# Shaping a nanobody against a bacterial RNase H domain protein

Our starting design is a nanobody (VHH) modelled against a bacterial RNase H type-1 domain-containing protein.

Target sequence: MRVYSDGAARGNRGPAGAEAVLMNAEGAVVARLGKFLGHQTNNYAEYMGLLIGLQHAKSLGAREVEVFADSELLIRQLGGKYQVKSPTLKPLFQEAQKLLATFGKVKLAHVPRAQNAEADEMSNRAIDERMQPASGRRAPRPPA

Starting nanobody: EVQLVESGGGLVQAGGSLRLSCVASGILSAIDELAWYRQPPGNERDWVATIIVGVPEYADSVKGRFTVSRDNAKNTLYLQMNSLEPEDTATYYCWDDDRRIWGQGTLVTVSS

A model of the two together, with the target as the first chain:
Amino acid sequence: MRVYSDGAARGNRGPAGAEAVLMNAEGAVVARLGKFLGHQTNNYAEYMGLLIGLQHAKSLGAREVEVFADSELLIRQLGGKYQVKSPTLKPLFQEAQKLLATFGKVKLAHVPRAQNAEADEMSNRAIDERMQPASGRRAPRPPA
Amino acid sequence: EVQLVESGGGLVQAGGSLRLSCVASGILSAIDELAWYRQPPGNERDWVATIIVGVPEYADSVKGRFTVSRDNAKNTLYLQMNSLEPEDTATYYCWDDDRRIWGQGTLVTVSS
């Protein structure tokens, strides 16, 4: 299973979205995932994109995963090259390591933003859809 | 249609523990955002905790005392409440953010 993940935030700690695109070994897309995150940083959103992608790949029964992300920081942290010192990112990093450990084979790769365009579009769509006035008529969301 | 049903509430002494459960009647996605809220008597609903993809977040008032978790196989959200205080007395509600639905609530009373 190939997982292309990304995340976006508008401005510093503005509205954020996460996305993932899952492809099988034949190169066919099997899932397109997007989620609104409320107000978060870019790094938080990129980790959440990875987490939703990995969790869904796990639910589909994937035994091997190849992760492609635009965040060099995320790839280096998960590859053991960088320490995670941020209290905000540390729980996301720990959950990502836990999920990756459940796969029989794991490969991590950084990809340029241009090659990750479908995942980037899904995160922006999730932000736009959540900012629509109709969603404000529902039951309360948790405060940040 | 999915329904959420909370259980595990009751009367407990201060310093005690309770575990709340929220069972969904339908299948939830592994990436759904689930939360606990509480409504103290005569007050509004306050956020307690949220979990998404195994990553929890907590209100400051419950950090270190409460733990939210999820069992995807059982379609169940949990809230482990330790070191309970009288101020934790409330009706506790399960919330599914993706479907925008509430459970019916379970009452927790903490006596001094």

Numbering runs sequentially along each chain rather than following an antibody scheme. The binder's CDR1 and CDR2 lie against a helix carrying target Met48, Leu51, Ile52 and Gln55. Binder Glu33, Asp97 and Asp98 form salt bridges with target Arg141, Arg130 and Lys35, respectively, while framework Tyr37 and Trp47 rest on Pro142 in the target's tail.

All structures and outcomes here come from computational predictions assessed at the interface, not from measurements. Each variant makes its swaps in the current lead, the best design so far.

## 1. G54D

If the starting design acquires G54D, which way does binding move? Sharply downward, the prediction says. Gly54 in CDR2 just grazes target Glu95, and with aspartate the complex has no reliable placement. The new acid may repel Glu95, or the loop may need glycine's backbone freedom.

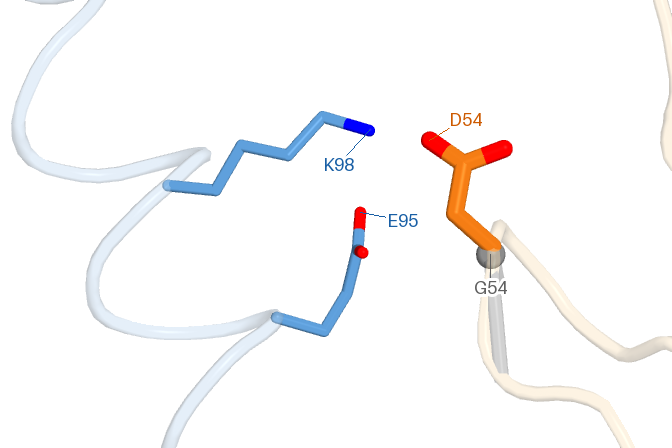
G54D laid onto the earlier pose near target Glu95 and Lys98, with the old side chain gray, the new one orange and target residues blue. Throughout, dashed lines are the polar contacts of just the one model drawn; the discussion ignores those that don't recur across predictions.

## 2. T50P

Might T50P make this a weaker binder? Yes, far weaker in the model. Binder Thr50 has no consistent target contact, yet proline leaves the pose uncertain. Lacking a backbone NH, proline plausibly disturbs the strand leading into CDR2.

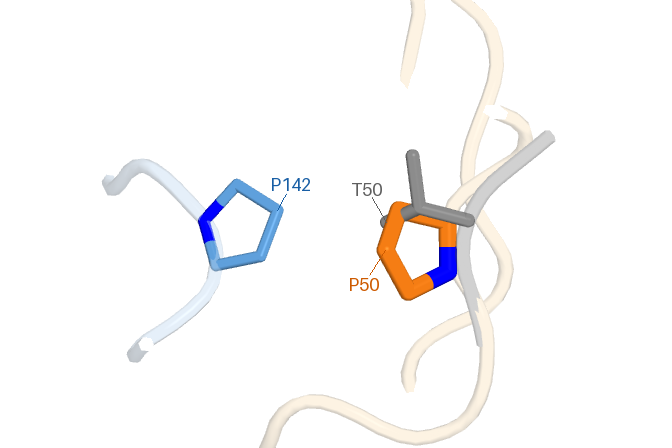
T50P on the earlier pose, with target Pro142.

## 3. D97L

Is D97L an improvement or a regression? A predicted regression. Asp97 in CDR3 pairs with target Arg130, whereas the leucine variant finds no dependable pose. A greasy side chain probably suits this charged neighborhood poorly.

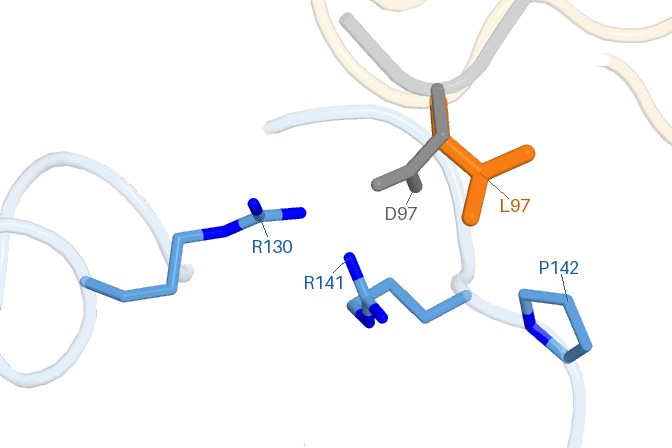
D97L on the earlier pose, with target Arg130, Arg141 and Pro142.

## 4. I52W

What does I52W do to the interaction? It loosens it greatly, by prediction. The binder's Ile52, in CDR2, nestles against target Lys35 and Met48. With tryptophan no convincing complex emerges, suggesting that the large ring does not fit there.

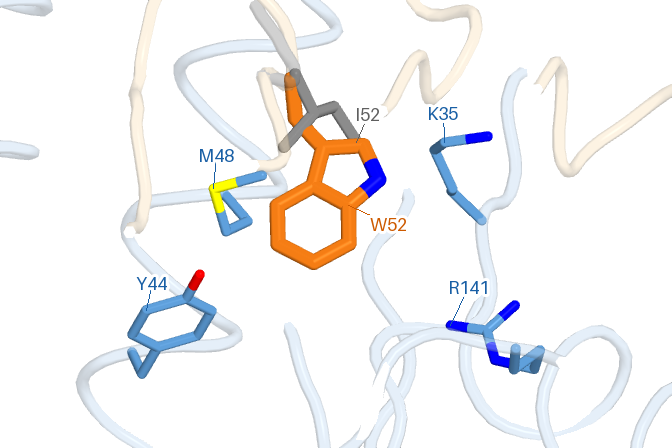
I52W on the earlier pose, with target Lys35, Tyr44, Met48 and Arg141.

## 5. I31V

Is the I31V variant a stronger or weaker binder? Neither; it is modelled about on par. In CDR1, valine touches target Ile52 and Gln55 just as isoleucine does, so the extra carbon seems dispensable. Binder Glu33 and Asp97 gain salt bridges to target Lys35, while binder Val53 leaves target Met48. The starting design remains the current lead.

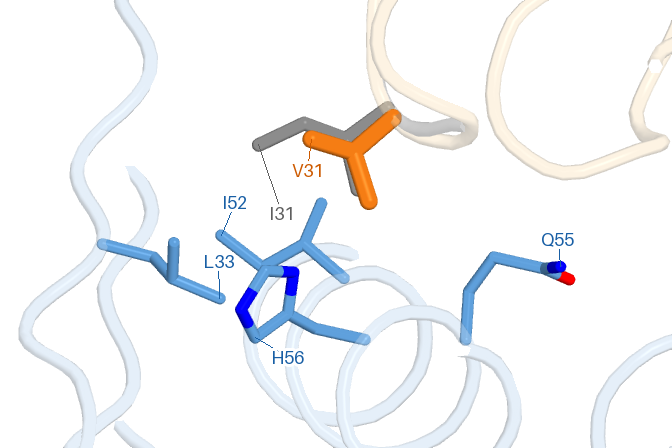
I31V beside target Leu33, Ile52, Gln55 and His56.

## 6. D97N

Is binding worse or better with D97N? The computed result is about unchanged, and the swap is not kept. Asparagine gives up the salt bridge, only brushing target Arg130 and Ala139, while binder Ile31 gains a backbone hydrogen bond to target Lys35. Set beside leucine, this suggests that a small polar side chain matters more here than the charge itself.

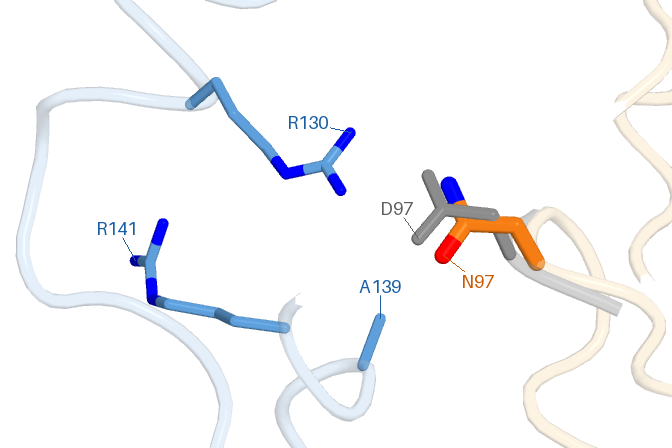
D97N with target Arg130, Ala139 and Arg141.

## 7. T50A

Suppose the current lead takes on T50A: where does binding go? Downward, most likely. The pose becomes doubtful, although there is no steady contact at this position to lose. Since proline and alanine both cost something, threonine may support the shape of CDR2 from within the binder.

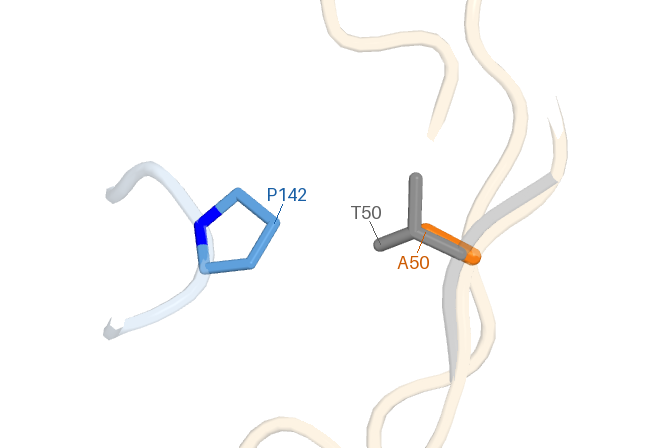
T50A on the earlier pose, with target Pro142.

## 8. A30P

Would A30P weaken binding? No, it is predicted to be about equivalent, so alanine stays. Proline leans on target Gln55 as alanine does. This spot in CDR1 apparently accepts a compact ring and a stiffer backbone.

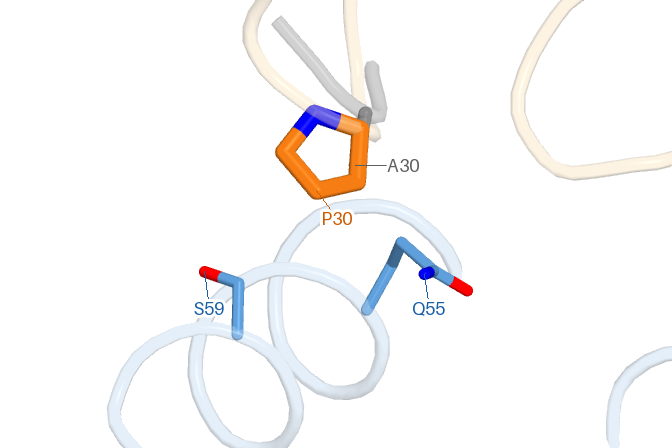
A30P beside target Gln55 and Ser59.

## 9. I52P

Does I52P count as an improvement or a regression? A large regression in the model. Binder Ile52's fit against target Lys35 and Met48 gives way to an unresolved pose. Tryptophan and proline both fare badly, so the position seems to need moderate nonpolar bulk on an ordinary backbone.

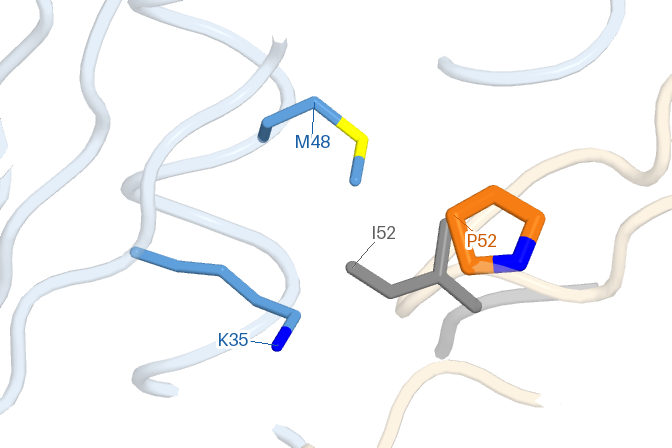
I52P on the earlier pose, with target Lys35 and Met48.

## 10. A30L/I31D

What happens to the interaction with A30L/I31D? It is expected to loosen. Both original CDR1 residues touch target Gln55, and Ile31 also reaches target Ile52; the variant cannot be placed with confidence. Leucine may crowd the helix, or aspartate may dislike a nonpolar neighbor, but we cannot separate the two.

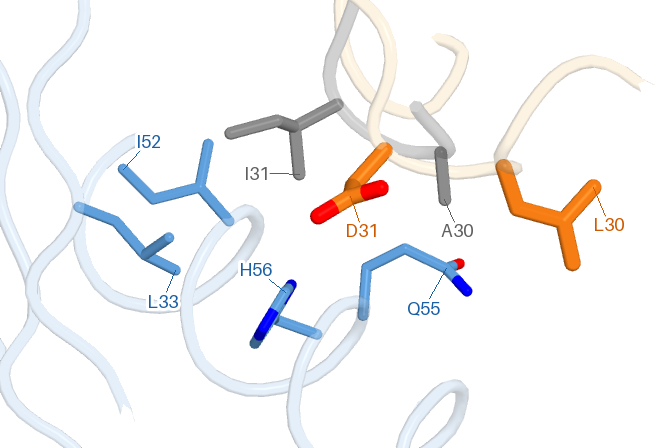
A30L/I31D on target Leu33, Ile52, Gln55 and His56.

## 11. A30S/E57Q

Is A30S/E57Q stronger or weaker than the current lead? Stronger, by prediction, and both swaps carry forward. Binder Ser30 keeps alanine's contact with target Gln55. In CDR2, Glu57's hydrogen bond to target Tyr44 is replaced by Gln57's faint touches on target Gln40, Tyr44 and Pro142. These contacts do not explain the gain, and this variant cannot credit either swap alone.

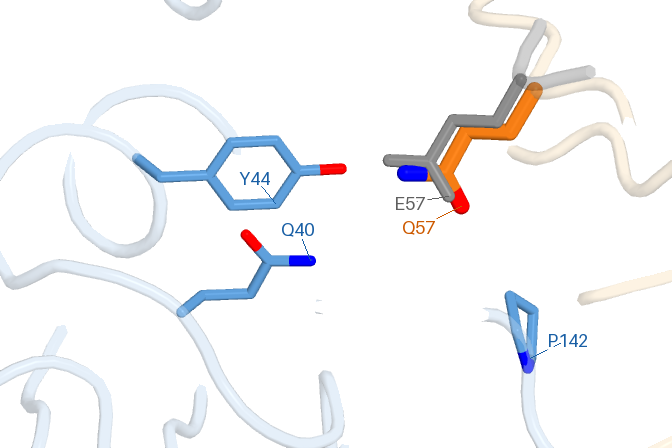
E57Q with target Gln40, Tyr44 and Pro142.

## 12. D32E/W95E

Does binding get worse or better with D32E/W95E? Much worse, as computed, with no trustworthy pose. In the current lead, CDR1's Asp32 skims target Lys35 and CDR3's Trp95 sits against target Ala139. Trading an aromatic surface for a charge could be costly, but the longer acid at 32 may share the blame.

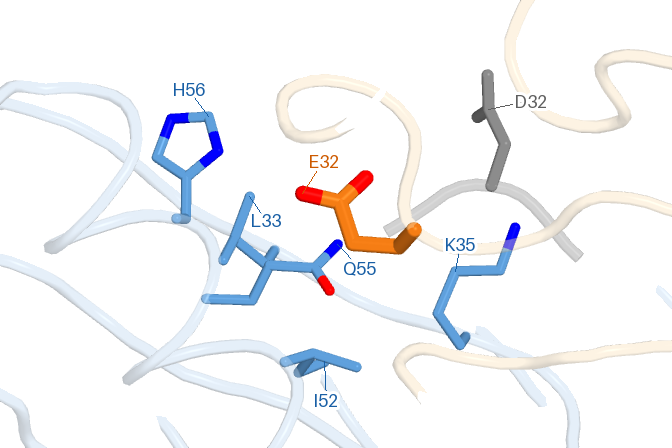
D32E with target Leu33, Lys35, Ile52, Gln55 and His56.

## 13. S29G

If we introduce S29G, which direction does binding take? Upward, most likely, making this the current lead. Neither serine nor glycine at this CDR1 position holds a target contact, but the pose shifts. Binder Glu33 gains packing and a salt bridge with target Lys35, and binder Val55 reaches target Met48. Meanwhile binder Ser30 and Ile31 leave target Gln55, and Ile31 also leaves target Ile52. Glycine's flexibility may let the loop settle differently.

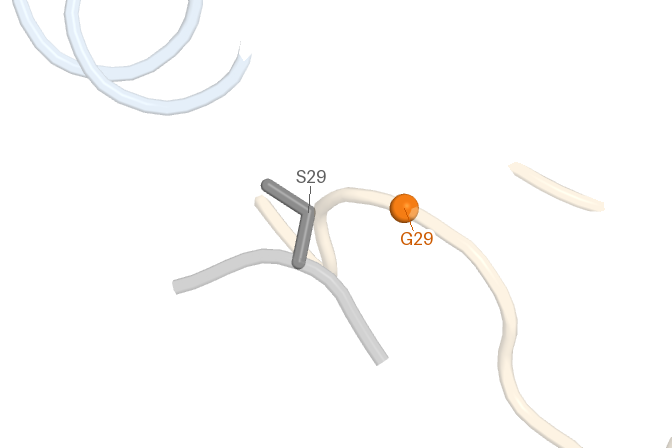
S29G with the old binder laid onto the new pose, and no target residue close enough to draw.

## 14. D98L/R100F

Might D98L/R100F give a weaker binder? Yes, the prediction is far weaker, and the placement becomes unreliable. In CDR3, Asp98 forms a salt bridge with target Lys35, while Arg100 hydrogen-bonds to the backbone of target Arg141 and lies against Pro143. Neither new side chain can supply those polar interactions, though we cannot tell which loss matters more.

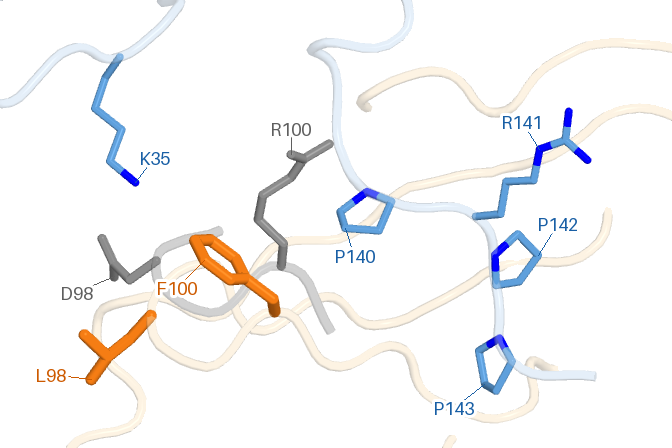
D98L/R100F with target Lys35 and Pro140 through Pro143.

## 15. D32L

Is D32L an improvement or a regression for binding? A predicted improvement, and it joins the current lead. Binder Asp32 now only glances off target Gln55 and His56. Leucine fits against both and extends to target Leu33 and Lys35, while binder Ser30 gains a hydrogen bond to His56. The branched nonpolar side chain appears to fill the space between the target's strand and helix.

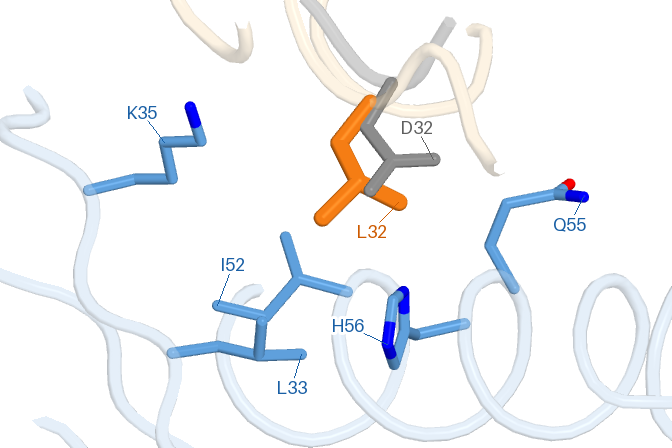
D32L among target Leu33, Lys35, Ile52, Gln55 and His56.

## 16. L32Q

What does L32Q do to the interaction? It loosens it in the model. Glutamine touches target Ile52 and hydrogen-bonds to its backbone and to target Gln55, but gives up leucine's packing on target Leu33, Lys35 and His56. Nonpolar packing seems to be worth more here than added hydrogen bonds.

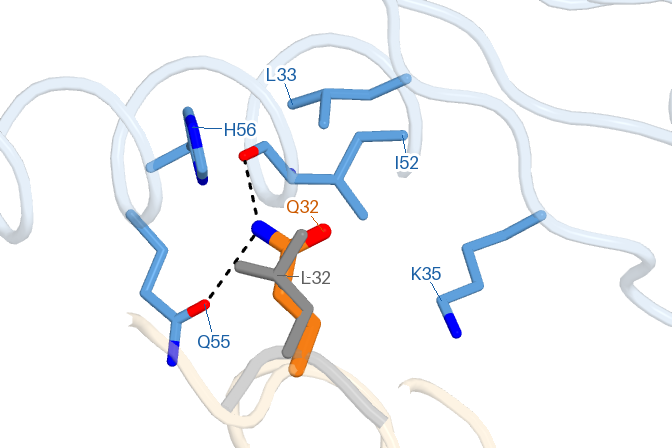
L32Q among target Leu33, Lys35, Ile52, Gln55 and His56.

## 17. Q57W

Does Q57W make a stronger or weaker binder? Weaker, as predicted. In the current lead, binder Gln57 hydrogen-bonds to target Arg137 and the backbone of target Leu37. Tryptophan instead rests on target Tyr44, and the pose shifts. Binder Leu32, Tyr37 and Trp47 lose touch with target His56, Pro140 and Arg137, respectively. The ring's new contact apparently cannot repay these losses.

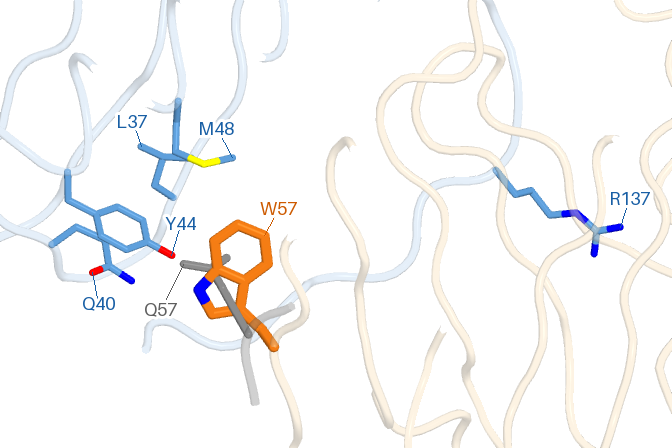
Q57W with target Leu37, Gln40, Tyr44, Met48 and Arg137.

## 18. Q57E

Is binding worse or better with Q57E? Worse, by computation. The restored glutamate hydrogen-bonds to target Gln40 and Tyr44 instead of Leu37 and Arg137. Binder Leu32 loses target His56, and binder Arg100 loses its bond to the backbone of target Arg141. Glutamine's amide can both donate and accept hydrogen bonds, which may explain its edge. This also suggests that E57Q contributed to the earlier paired gain.

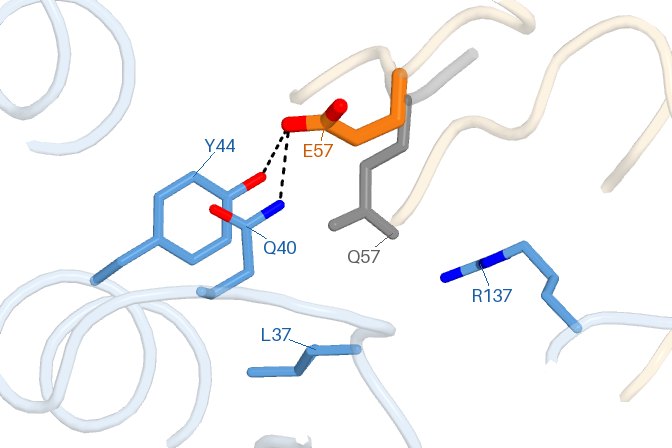
Q57E with target Leu37, Gln40, Tyr44 and Arg137.

## What this target wants

The best design is variant 15, carrying S29G/A30S/D32L/E57Q. It is predicted to bind far better than the start, with a confidently modelled interface.

Final nanobody: EVQLVESGGGLVQAGGSLRLSCVASGILGSILELAWYRQPPGNERDWVATIIVGVPQYADSVKGRFTVSRDNAKNTLYLQMNSLEPEDTATYYCWDDDRRIWGQGTLVTVSS

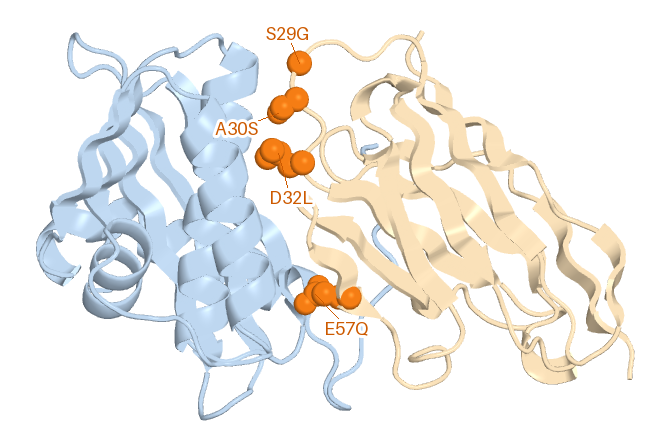
The whole final complex, with the target pale blue, the binder pale orange and side chains that differ from the start as orange spheres.

The predictions favor medium-sized nonpolar side chains against the target's helices and adjoining strand. Binder Leu32 spans target Leu33, Lys35, Gln55 and His56, while binder Ile52, Val53 and Val55 together cover target Met48, Leu51, Ile52, Gln55 and Leu92. Binder Tyr37, Trp47, Trp95 and Trp102 offer aromatic surfaces to the target's arginine- and proline-rich tail.

Around that packing, they favor polar partners. Binder Glu33, Asp97 and Asp98 pair with target Lys35, and Asp97 also with Arg130, although asparagine at 97 does about as well in the starting design. Binder Ser30 bonds to target His56, Gln57 to target Leu37 and Arg137, and Arg100 to the target's tail. Binder Gly29, Thr50 and Gly54 seem to matter with little direct contact, perhaps by shaping the loops.

On the binder, the predictions argue against proline or alanine at 50, proline or tryptophan at 52, aspartate at 54, leucine at 97, aspartate or glutamine at 32, and glutamate or tryptophan at 57. They also disfavor A30L/I31D, D32E/W95E and D98L/R100F, each judged only as a pair.